Biochemist: This site on a polysaccharide deacetylase from Eubacteriales mixes acidic side chains, greasy patches and exposed loop backbone. How can a minibinder cover the grease without stranding the polar groups?

The target: MSKCCVICVGRNADRAADRIEAYAKKADFEIVETIFKDTKSVERLKFYIERDSIISILVSSIYDISSDKDVVKGIMELAAEHGISINDESRGYEPALISFEEDNAG

The starting binder: MSDKEKKAEILRRLEEIIEAMQETKPEYIEREGLSEEIKAEFKKFKAEAIVLTKQIFENLEKGNYDKTLALTDELMKKRAEFYKKLLAQ

Co-folded model of the target and the binder:
């Protein structure tokens, strides 16, 4: 059974990429791509989500996806619709959907 | 059950649903050598799951926790119904 993931980190975040790649290998993920945040990184994430070819997106922080909270929320919901977890290193790699809802619900 | 407890249960159910959806990825379904009838049932389930998941997030954001719990239950039941058909193949 293949555990394919995509890694998304901040602009020029080589150290974060190295840490998360090490985690992914230890957790038996096959890394499809490591994306460094740029003007097209959200489009690339949507591409991977909509292909249904990965099970997880690994980030050092959910804001590595985008600084726009509404964009982050949209990506998290799209991933959940496709059965893709987003796992956040800054929170011990627990699913970011749960953490995000806790932070933004009353 | 308090609103805090309802929200925690909703989040637990969402995590379970995400994991269950991973088991029904198209790549896995095609590898099982499934009949065309089962493949059609999978497509129907996936379409319903996307719609229900969107409704879950809409109601969760509005704080309609009772309705959100009912929607997560409905989605879990539809997944169980599909899985039962898959096992009977």
């Amino acid at each position: 059974m293949s555990k394919c993931c995509v890694i998304c980190v901040g602009r020029n975040a080589d150290r974060a990429a190295d840490r998360i790649e090490a985690y992914a290998k230890k957790a038996d993920f096959e890394i499809v791509e490591t994306i460094f945040k740029d003007t097209k990184s959200v489009e690339r994430l949507k591409f991977y989500i909509e292909r249904d070819s990965i099970i997880s997106i690994l980030v050092s922080s959910i804001y590595d996806i985008s600084s726009d909270k509404d964009v982050v929320k949209g990506i998290m919901e799209l991933a959940a619709e496709h059965g893709i977890s987003i796992n956040d290193e800054s929170r011990g790699y627990e699913p970011a959907l749960i953490s995000f809802e806790e932070d933004n619900a009353g | 059950m308090s609103d805090k407890e309802k929200k925690a249960e909703i989040l637990r159910r969402l995590e379970e649903i995400i994991e269950a959806m991973q088991e029904t990825k198209p790549e896995y379904i095609e590898r099982e050598g499934l009949s065309e009838e089962i493949k059609a049932e999978f497509k129907k389930f996936k379409a319903e799951a996307i719609v229900l998941t969107k409704q879950i997030f809409e109601n969760l954001e509005k704080g309609n926790y009772d309705k959100t719990l009912a929607l997560t239950d409905e989605l879990m039941k539809k997944r169980a119904e599909f899985y039962k058909k898959l096992l009977a193949q």

Structural biologist: We can compare variants step by step, each made on the current lead, the best design so far. All structures and binding effects here come from computation, not measurement.

Biochemist: Start with K to N at position 54 of the binder.

Structural biologist: K54, on helix 2, rests against target E81. The mutation underperforms in silico and yields no reliable pose. Asparagine may lack the reach and charge to engage that glutamate.

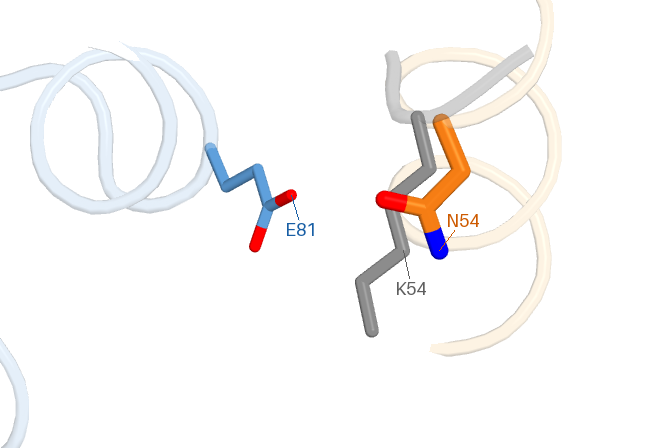
K to N at position 54, overlaid on the earlier pose near target E81, with the old side chain gray, the new one orange and target residues blue. Here and below, any dashes link polar atoms that lie close in one sampled model; the description keeps to bonds found in a majority of the models.

Biochemist: And K to H at position 25?

Structural biologist: K25, on helix 1, forms a salt bridge with target D52 and hydrogen bonds to the backbone of target I54 and H82. Histidine underperforms. Its placement is uncertain, but a shorter, mostly neutral side chain probably cannot do both jobs.

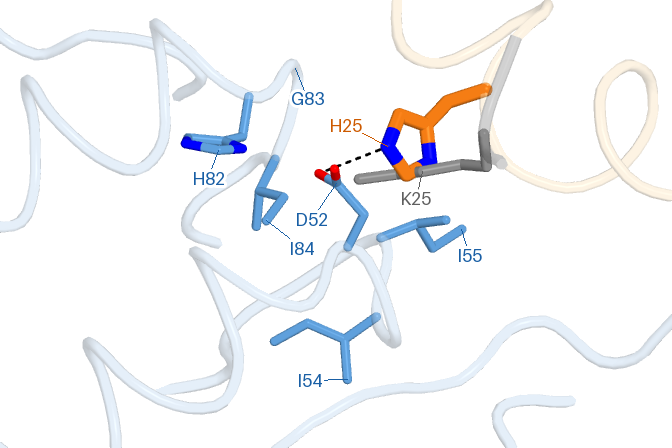
K to H at position 25, with target D52, I54 and H82.

Biochemist: What about F to Y at position 42?

Structural biologist: F42, on helix 2, has no consistent target contact. Tyrosine outperforms it by a wide margin in silico, giving a new lead. The added hydroxyl hydrogen bonds to target D52, which likely explains the gain.

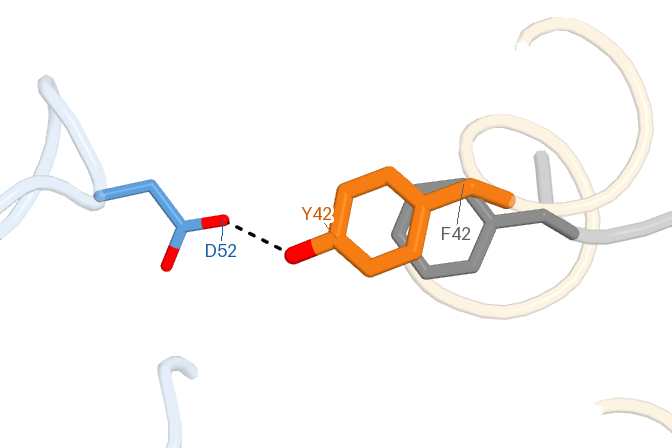
F to Y at position 42, with target D52.

Biochemist: I to N at position 50?

Structural biologist: I50, on helix 2, lies against target E81. This step underperforms badly. Asparagine still touches E81, while binder M21 loses target G83 and binder K7 gains target E101. Perhaps a nonpolar side chain here keeps the helices seated.

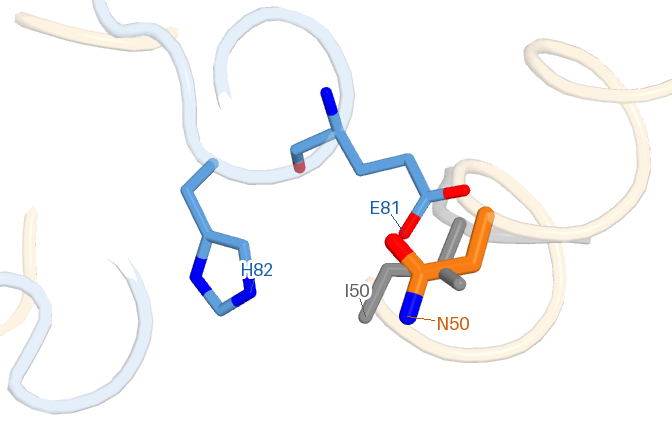
I to N at position 50, with target E81 and H82.

Biochemist: How does K to H at position 25 fare with binder Y42 present?

Structural biologist: Here K25 pairs with target D52 and bonds to the backbone of target H82. The variant greatly underperforms. Histidine touches target D52 and I55 and bonds to the backbone of target I54, apparently a poor trade for lysine's interactions.

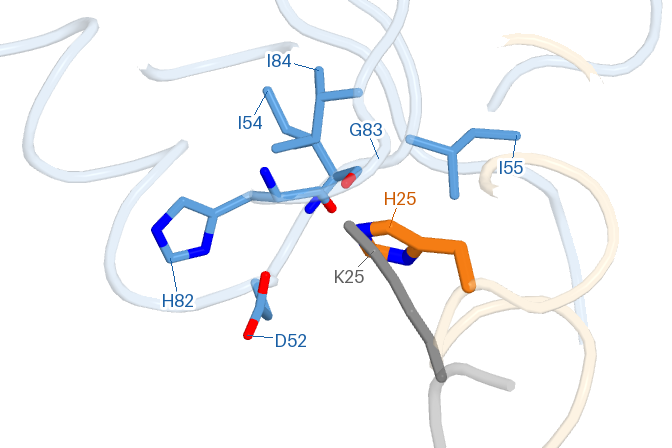
K to H at position 25, with target D52, I54, I55 and H82.

Biochemist: I to H at position 29?

Structural biologist: I29, on helix 1, makes no lasting contact with the target. Histidine outperforms it in silico and is carried forward. It has no steady contact either at this stage. Binder K54 gains a salt bridge to target E81, but the local contacts don't explain the improvement.

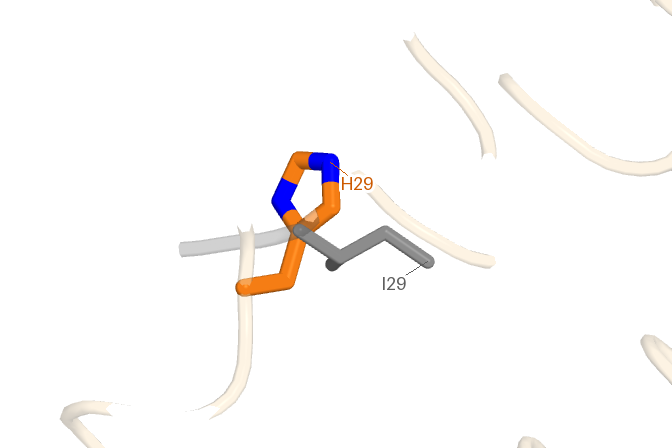
I to H at position 29, with no target residue near enough to draw.

Biochemist: E to D at position 61?

Structural biologist: E61, on helix 2, forms a salt bridge with target K73. Aspartate underperforms sharply. The bridge survives, but the shorter side chain puts its charge near target E77, and binder K54 loses its bridge. Repulsion is a plausible cause.

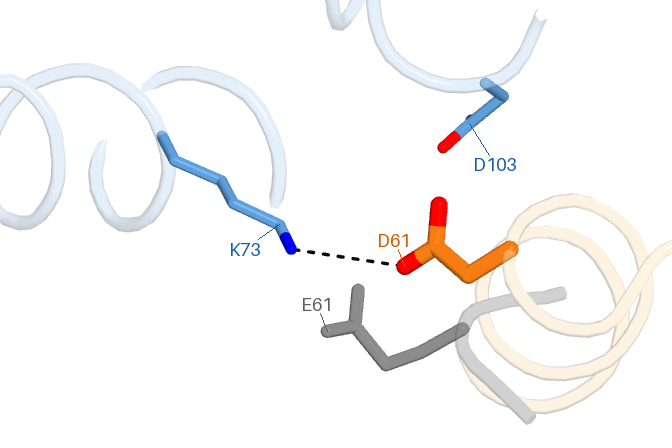
E to D at position 61, with target K73 and D103.

Biochemist: What happens with Q to D at position 22?

Structural biologist: Q22, on helix 1, nestles against target I55 and hydrogen bonds to its backbone. The mutation heavily underperforms, with no dependable pose. Aspartate is shorter, charged and unable to donate a side-chain hydrogen bond, any of which could matter.

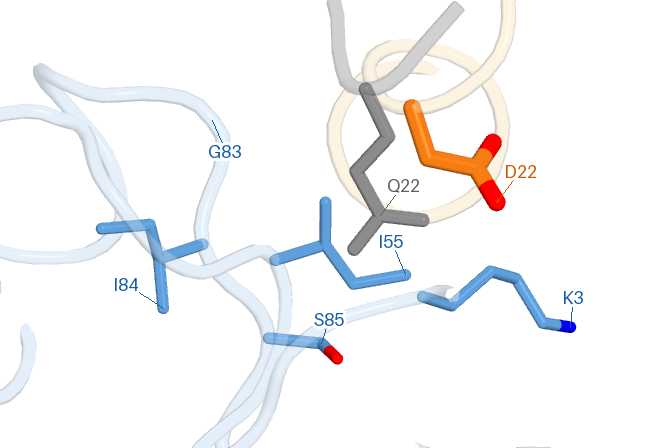
Q to D at position 22, with target K3, I55 and S85.

Biochemist: E to Q at position 15?

Structural biologist: E15, on helix 1, lies across target P95 and I98. The result is about level in silico, so the lead stays. Glutamine keeps those contacts and bonds to target S85, while binder L11 loses I98. The charge seems dispensable.

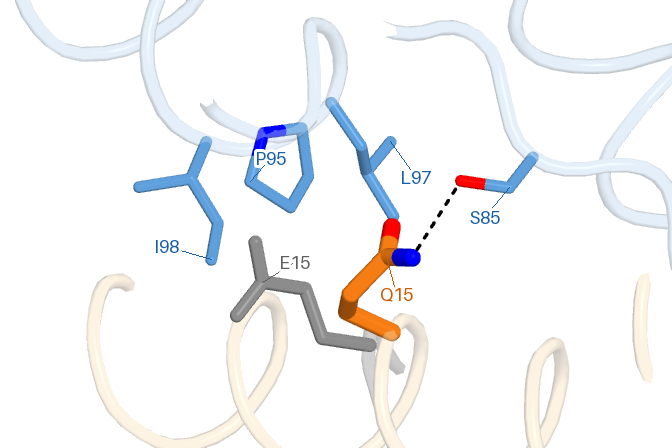
E to Q at position 15, with target S85, P95 and I98.

Biochemist: And Q to E at position 22?

Structural biologist: Q22 again starts out bonded to the backbone of target I55. Glutamate underperforms by a long way. It bonds to target S85 but leaves I55. Since the length is unchanged, this suggests the neutral, hydrogen-donating amide is what counts.

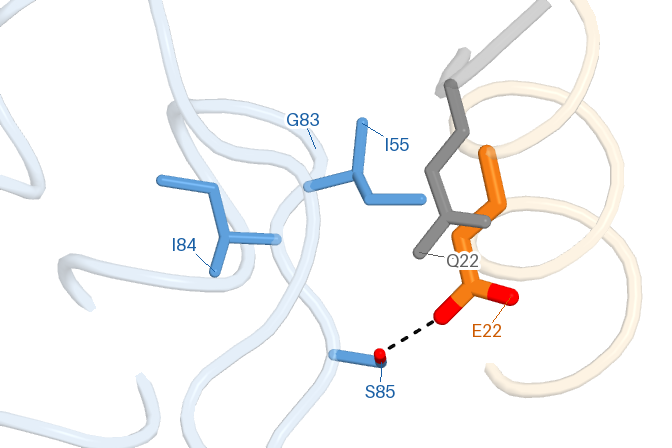
Q to E at position 22, with target I55 and S85.

Biochemist: P to I at position 26?

Structural biologist: P26, on helix 1, has no stable target contact in the current lead. Isoleucine strongly outperforms it in silico and is kept. It packs against target M1 and I55 and makes a backbone-to-backbone hydrogen bond with M1. Binder K25 shifts too, losing its salt bridge but gaining a bond to the backbone of target I54. Added nonpolar surface probably helps, as may removing proline, which constrains the backbone and lacks an amide hydrogen.

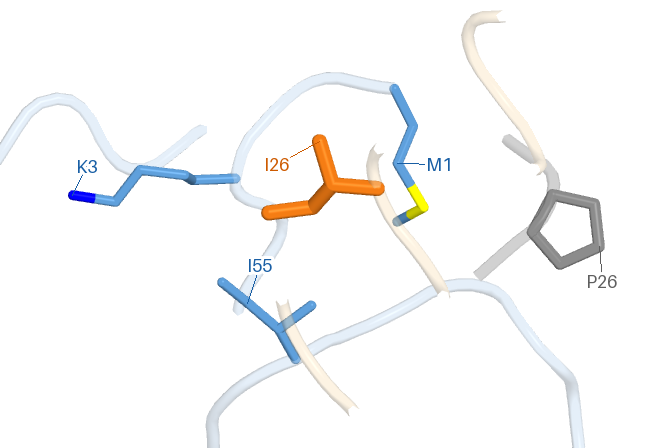
P to I at position 26, with the old binder overlaid on the new pose beside target M1, K3 and I55.

Biochemist: L to Y at position 11?

Structural biologist: L11, on helix 1, touches target I98 and E101. Tyrosine roughly ties, so leucine remains. The ring contacts target L97 and E101 and hydrogen bonds to the latter, seemingly an even exchange.

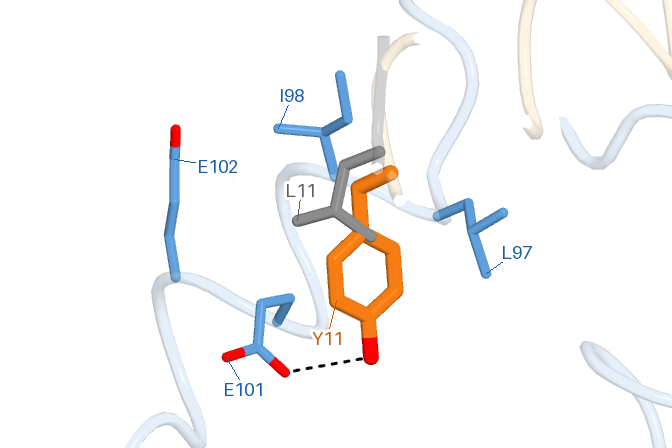
L to Y at position 11, with target L97, I98 and E101.

Biochemist: Q to M at position 22?

Structural biologist: Q22 now bonds to target S85 as well as the backbone of target I55. In silico, methionine underperforms severely. It still touches I55 but makes neither bond, and binder I26, H29 and Y42 each lose contact of some kind. Packing alone appears insufficient.

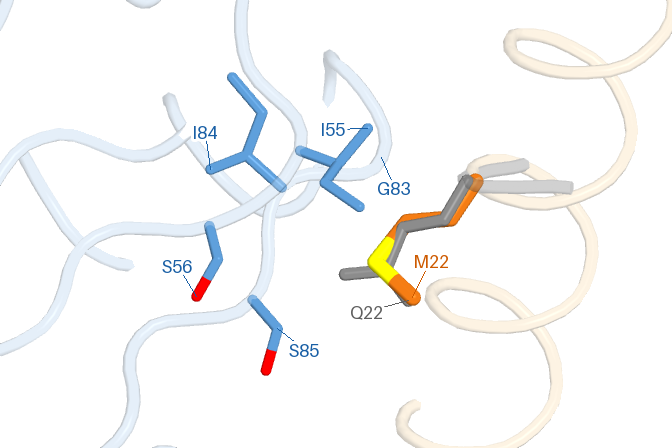
Q to M at position 22, with target I55 and S85.

Biochemist: K to A at position 25?

Structural biologist: K25 runs along target M1 and D52 and bonds to the backbone of target I54 and H82. This variant greatly underperforms. Alanine only grazes M1, and binder I26 and H29 lose their bonds to target backbone. Lysine probably anchors this whole region.

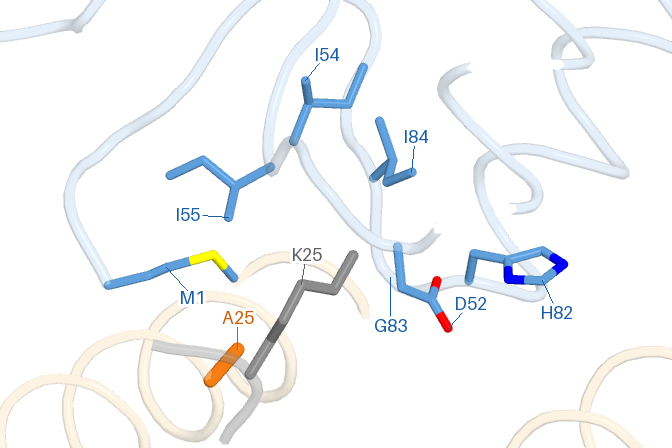
K to A at position 25, with target M1, D52, I54 and H82.

Biochemist: How about F to A at position 57?

Structural biologist: F57, on helix 2, covers target E77, A80 and L97. Alanine underperforms by a large margin. It reaches only E77, and binder L11 and L14 change partners. The ring likely fills space and supports those leucines.

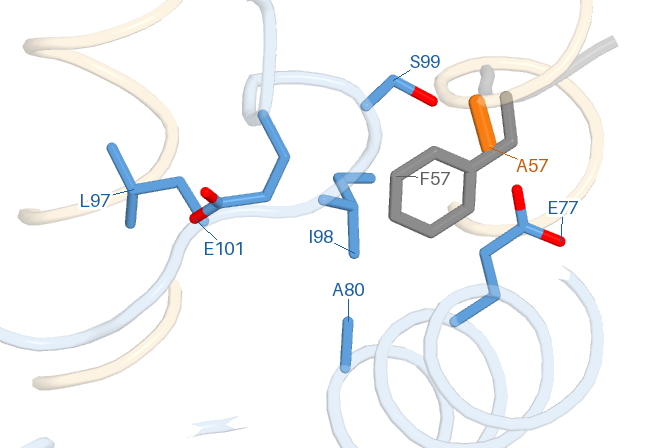
F to A at position 57, with target E77, A80 and L97.

Biochemist: L to D at position 11?

Structural biologist: L11 sits against target I98 and E101. The step underperforms in silico. Aspartate contacts target L97 and bonds to target S99, but binder L14 and F57 lose L97. A carboxylate may unsettle this greasy patch with its acidic rim.

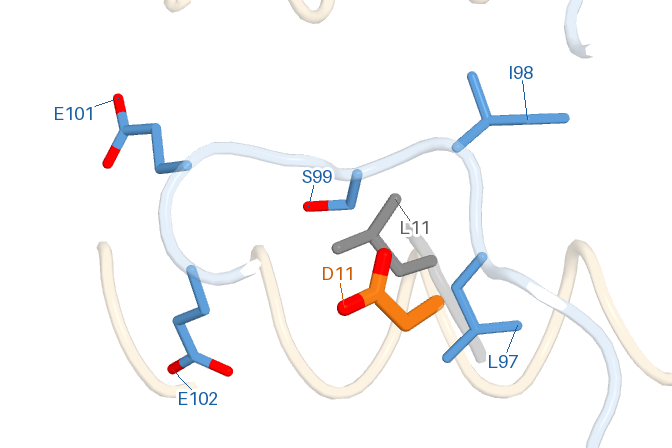
L to D at position 11, with target L97, I98, S99 and E101.

Biochemist: I to L at position 26?

Structural biologist: I26 touches target M1 and I55, with a backbone bond to M1. Leucine is on a par, leaving the lead unchanged. It makes the same contacts, so the exact branching seems unimportant.

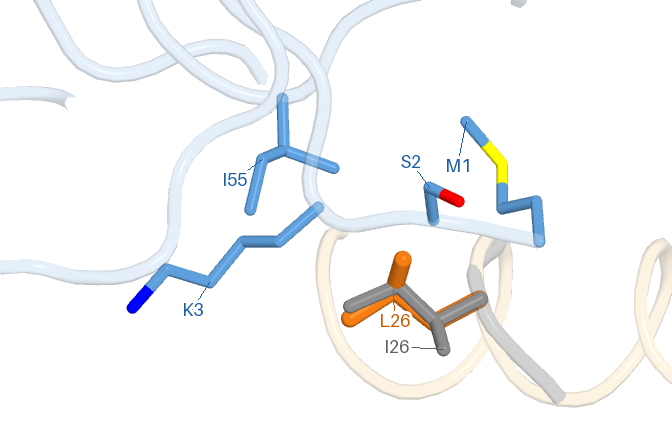
I to L at position 26, with target M1 and I55.

Biochemist: E to S at position 30?

Structural biologist: E30, on helix 1, just brushes target M1. Serine makes little difference in silico and isn't kept. It too only skims M1, and binder H29 loses its packing and backbone bond with target D52, suggesting those contacts are secondary.

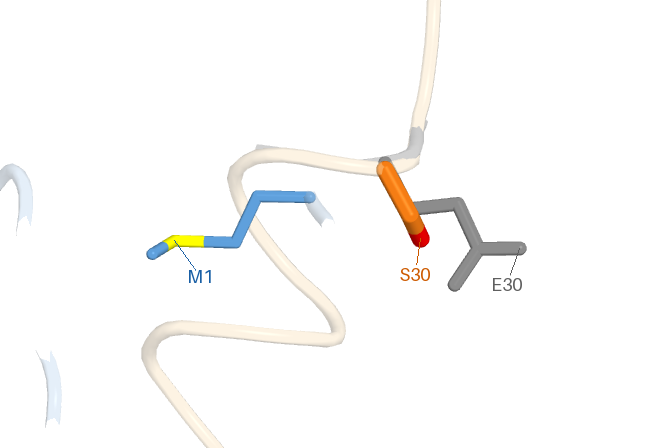
E to S at position 30, with target M1.

Biochemist: I to Y at position 18?

Structural biologist: I18, on helix 1, fits against target A80, G83, I84 and S85. Tyrosine underperforms heavily. It leaves G83 and extends to target P95 and L97, while binder L14, I50 and K54 lose contacts. The ring is probably too bulky.

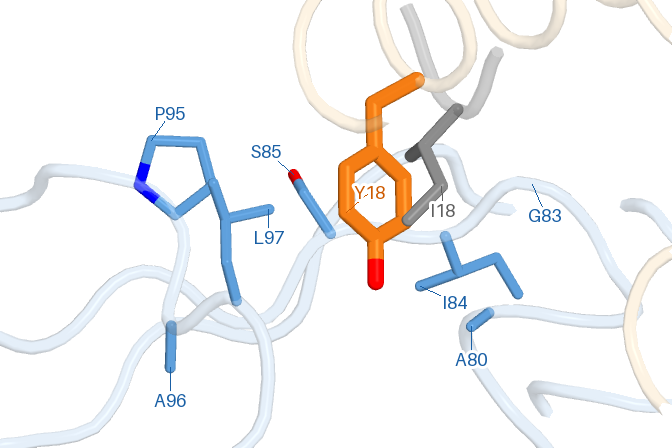
I to Y at position 18, with target A80, G83, I84, S85, P95 and L97.

Biochemist: Which design ranks highest overall?

Structural biologist: The one carrying F to Y at position 42, I to H at position 29 and P to I at position 26. It far outperforms the start in silico, with a confidently predicted interface.

Its sequence: MSDKEKKAEILRRLEEIIEAMQETKIEYHEREGLSEEIKAEYKKFKAEAIVLTKQIFENLEKGNYDKTLALTDELMKKRAEFYKKLLAQ

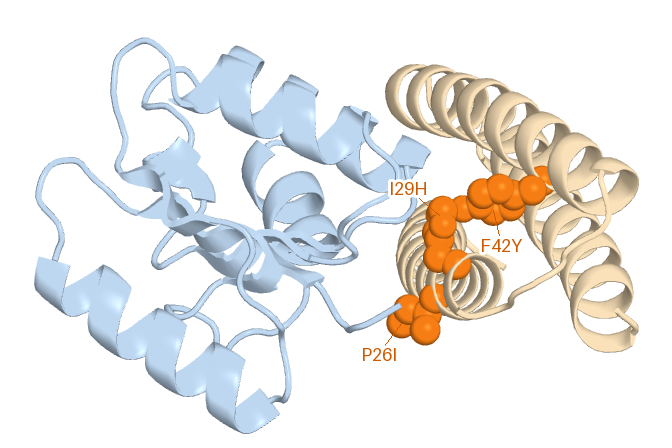
The final complex, with the target pale blue, the binder pale orange and side chains that differ from the start as orange spheres.

Biochemist: So what does this target want from a binder?

Structural biologist: The predictions favor hydrogen-bond donors facing its loops: binder Q22 and K25 for the exposed backbone, and Y42 for target D52. They also favor histidine at binder position 29, for less clear reasons. For packing, they prefer isoleucine or leucine at 26, isoleucine at 18 and 50, and phenylalanine at 57. Long charged side chains, binder K54 and E61, suit target E81 and K73 respectively.

Binder positions 15 and 30 tolerate the neutral polar replacements tried, and 11 accepts tyrosine. For predicted binding, avoid aspartate at 11 or 61, acids or methionine at 22, proline at 26, a bulky ring at 18, asparagine at 50 or 54, and shorter side chains at 25 or 57.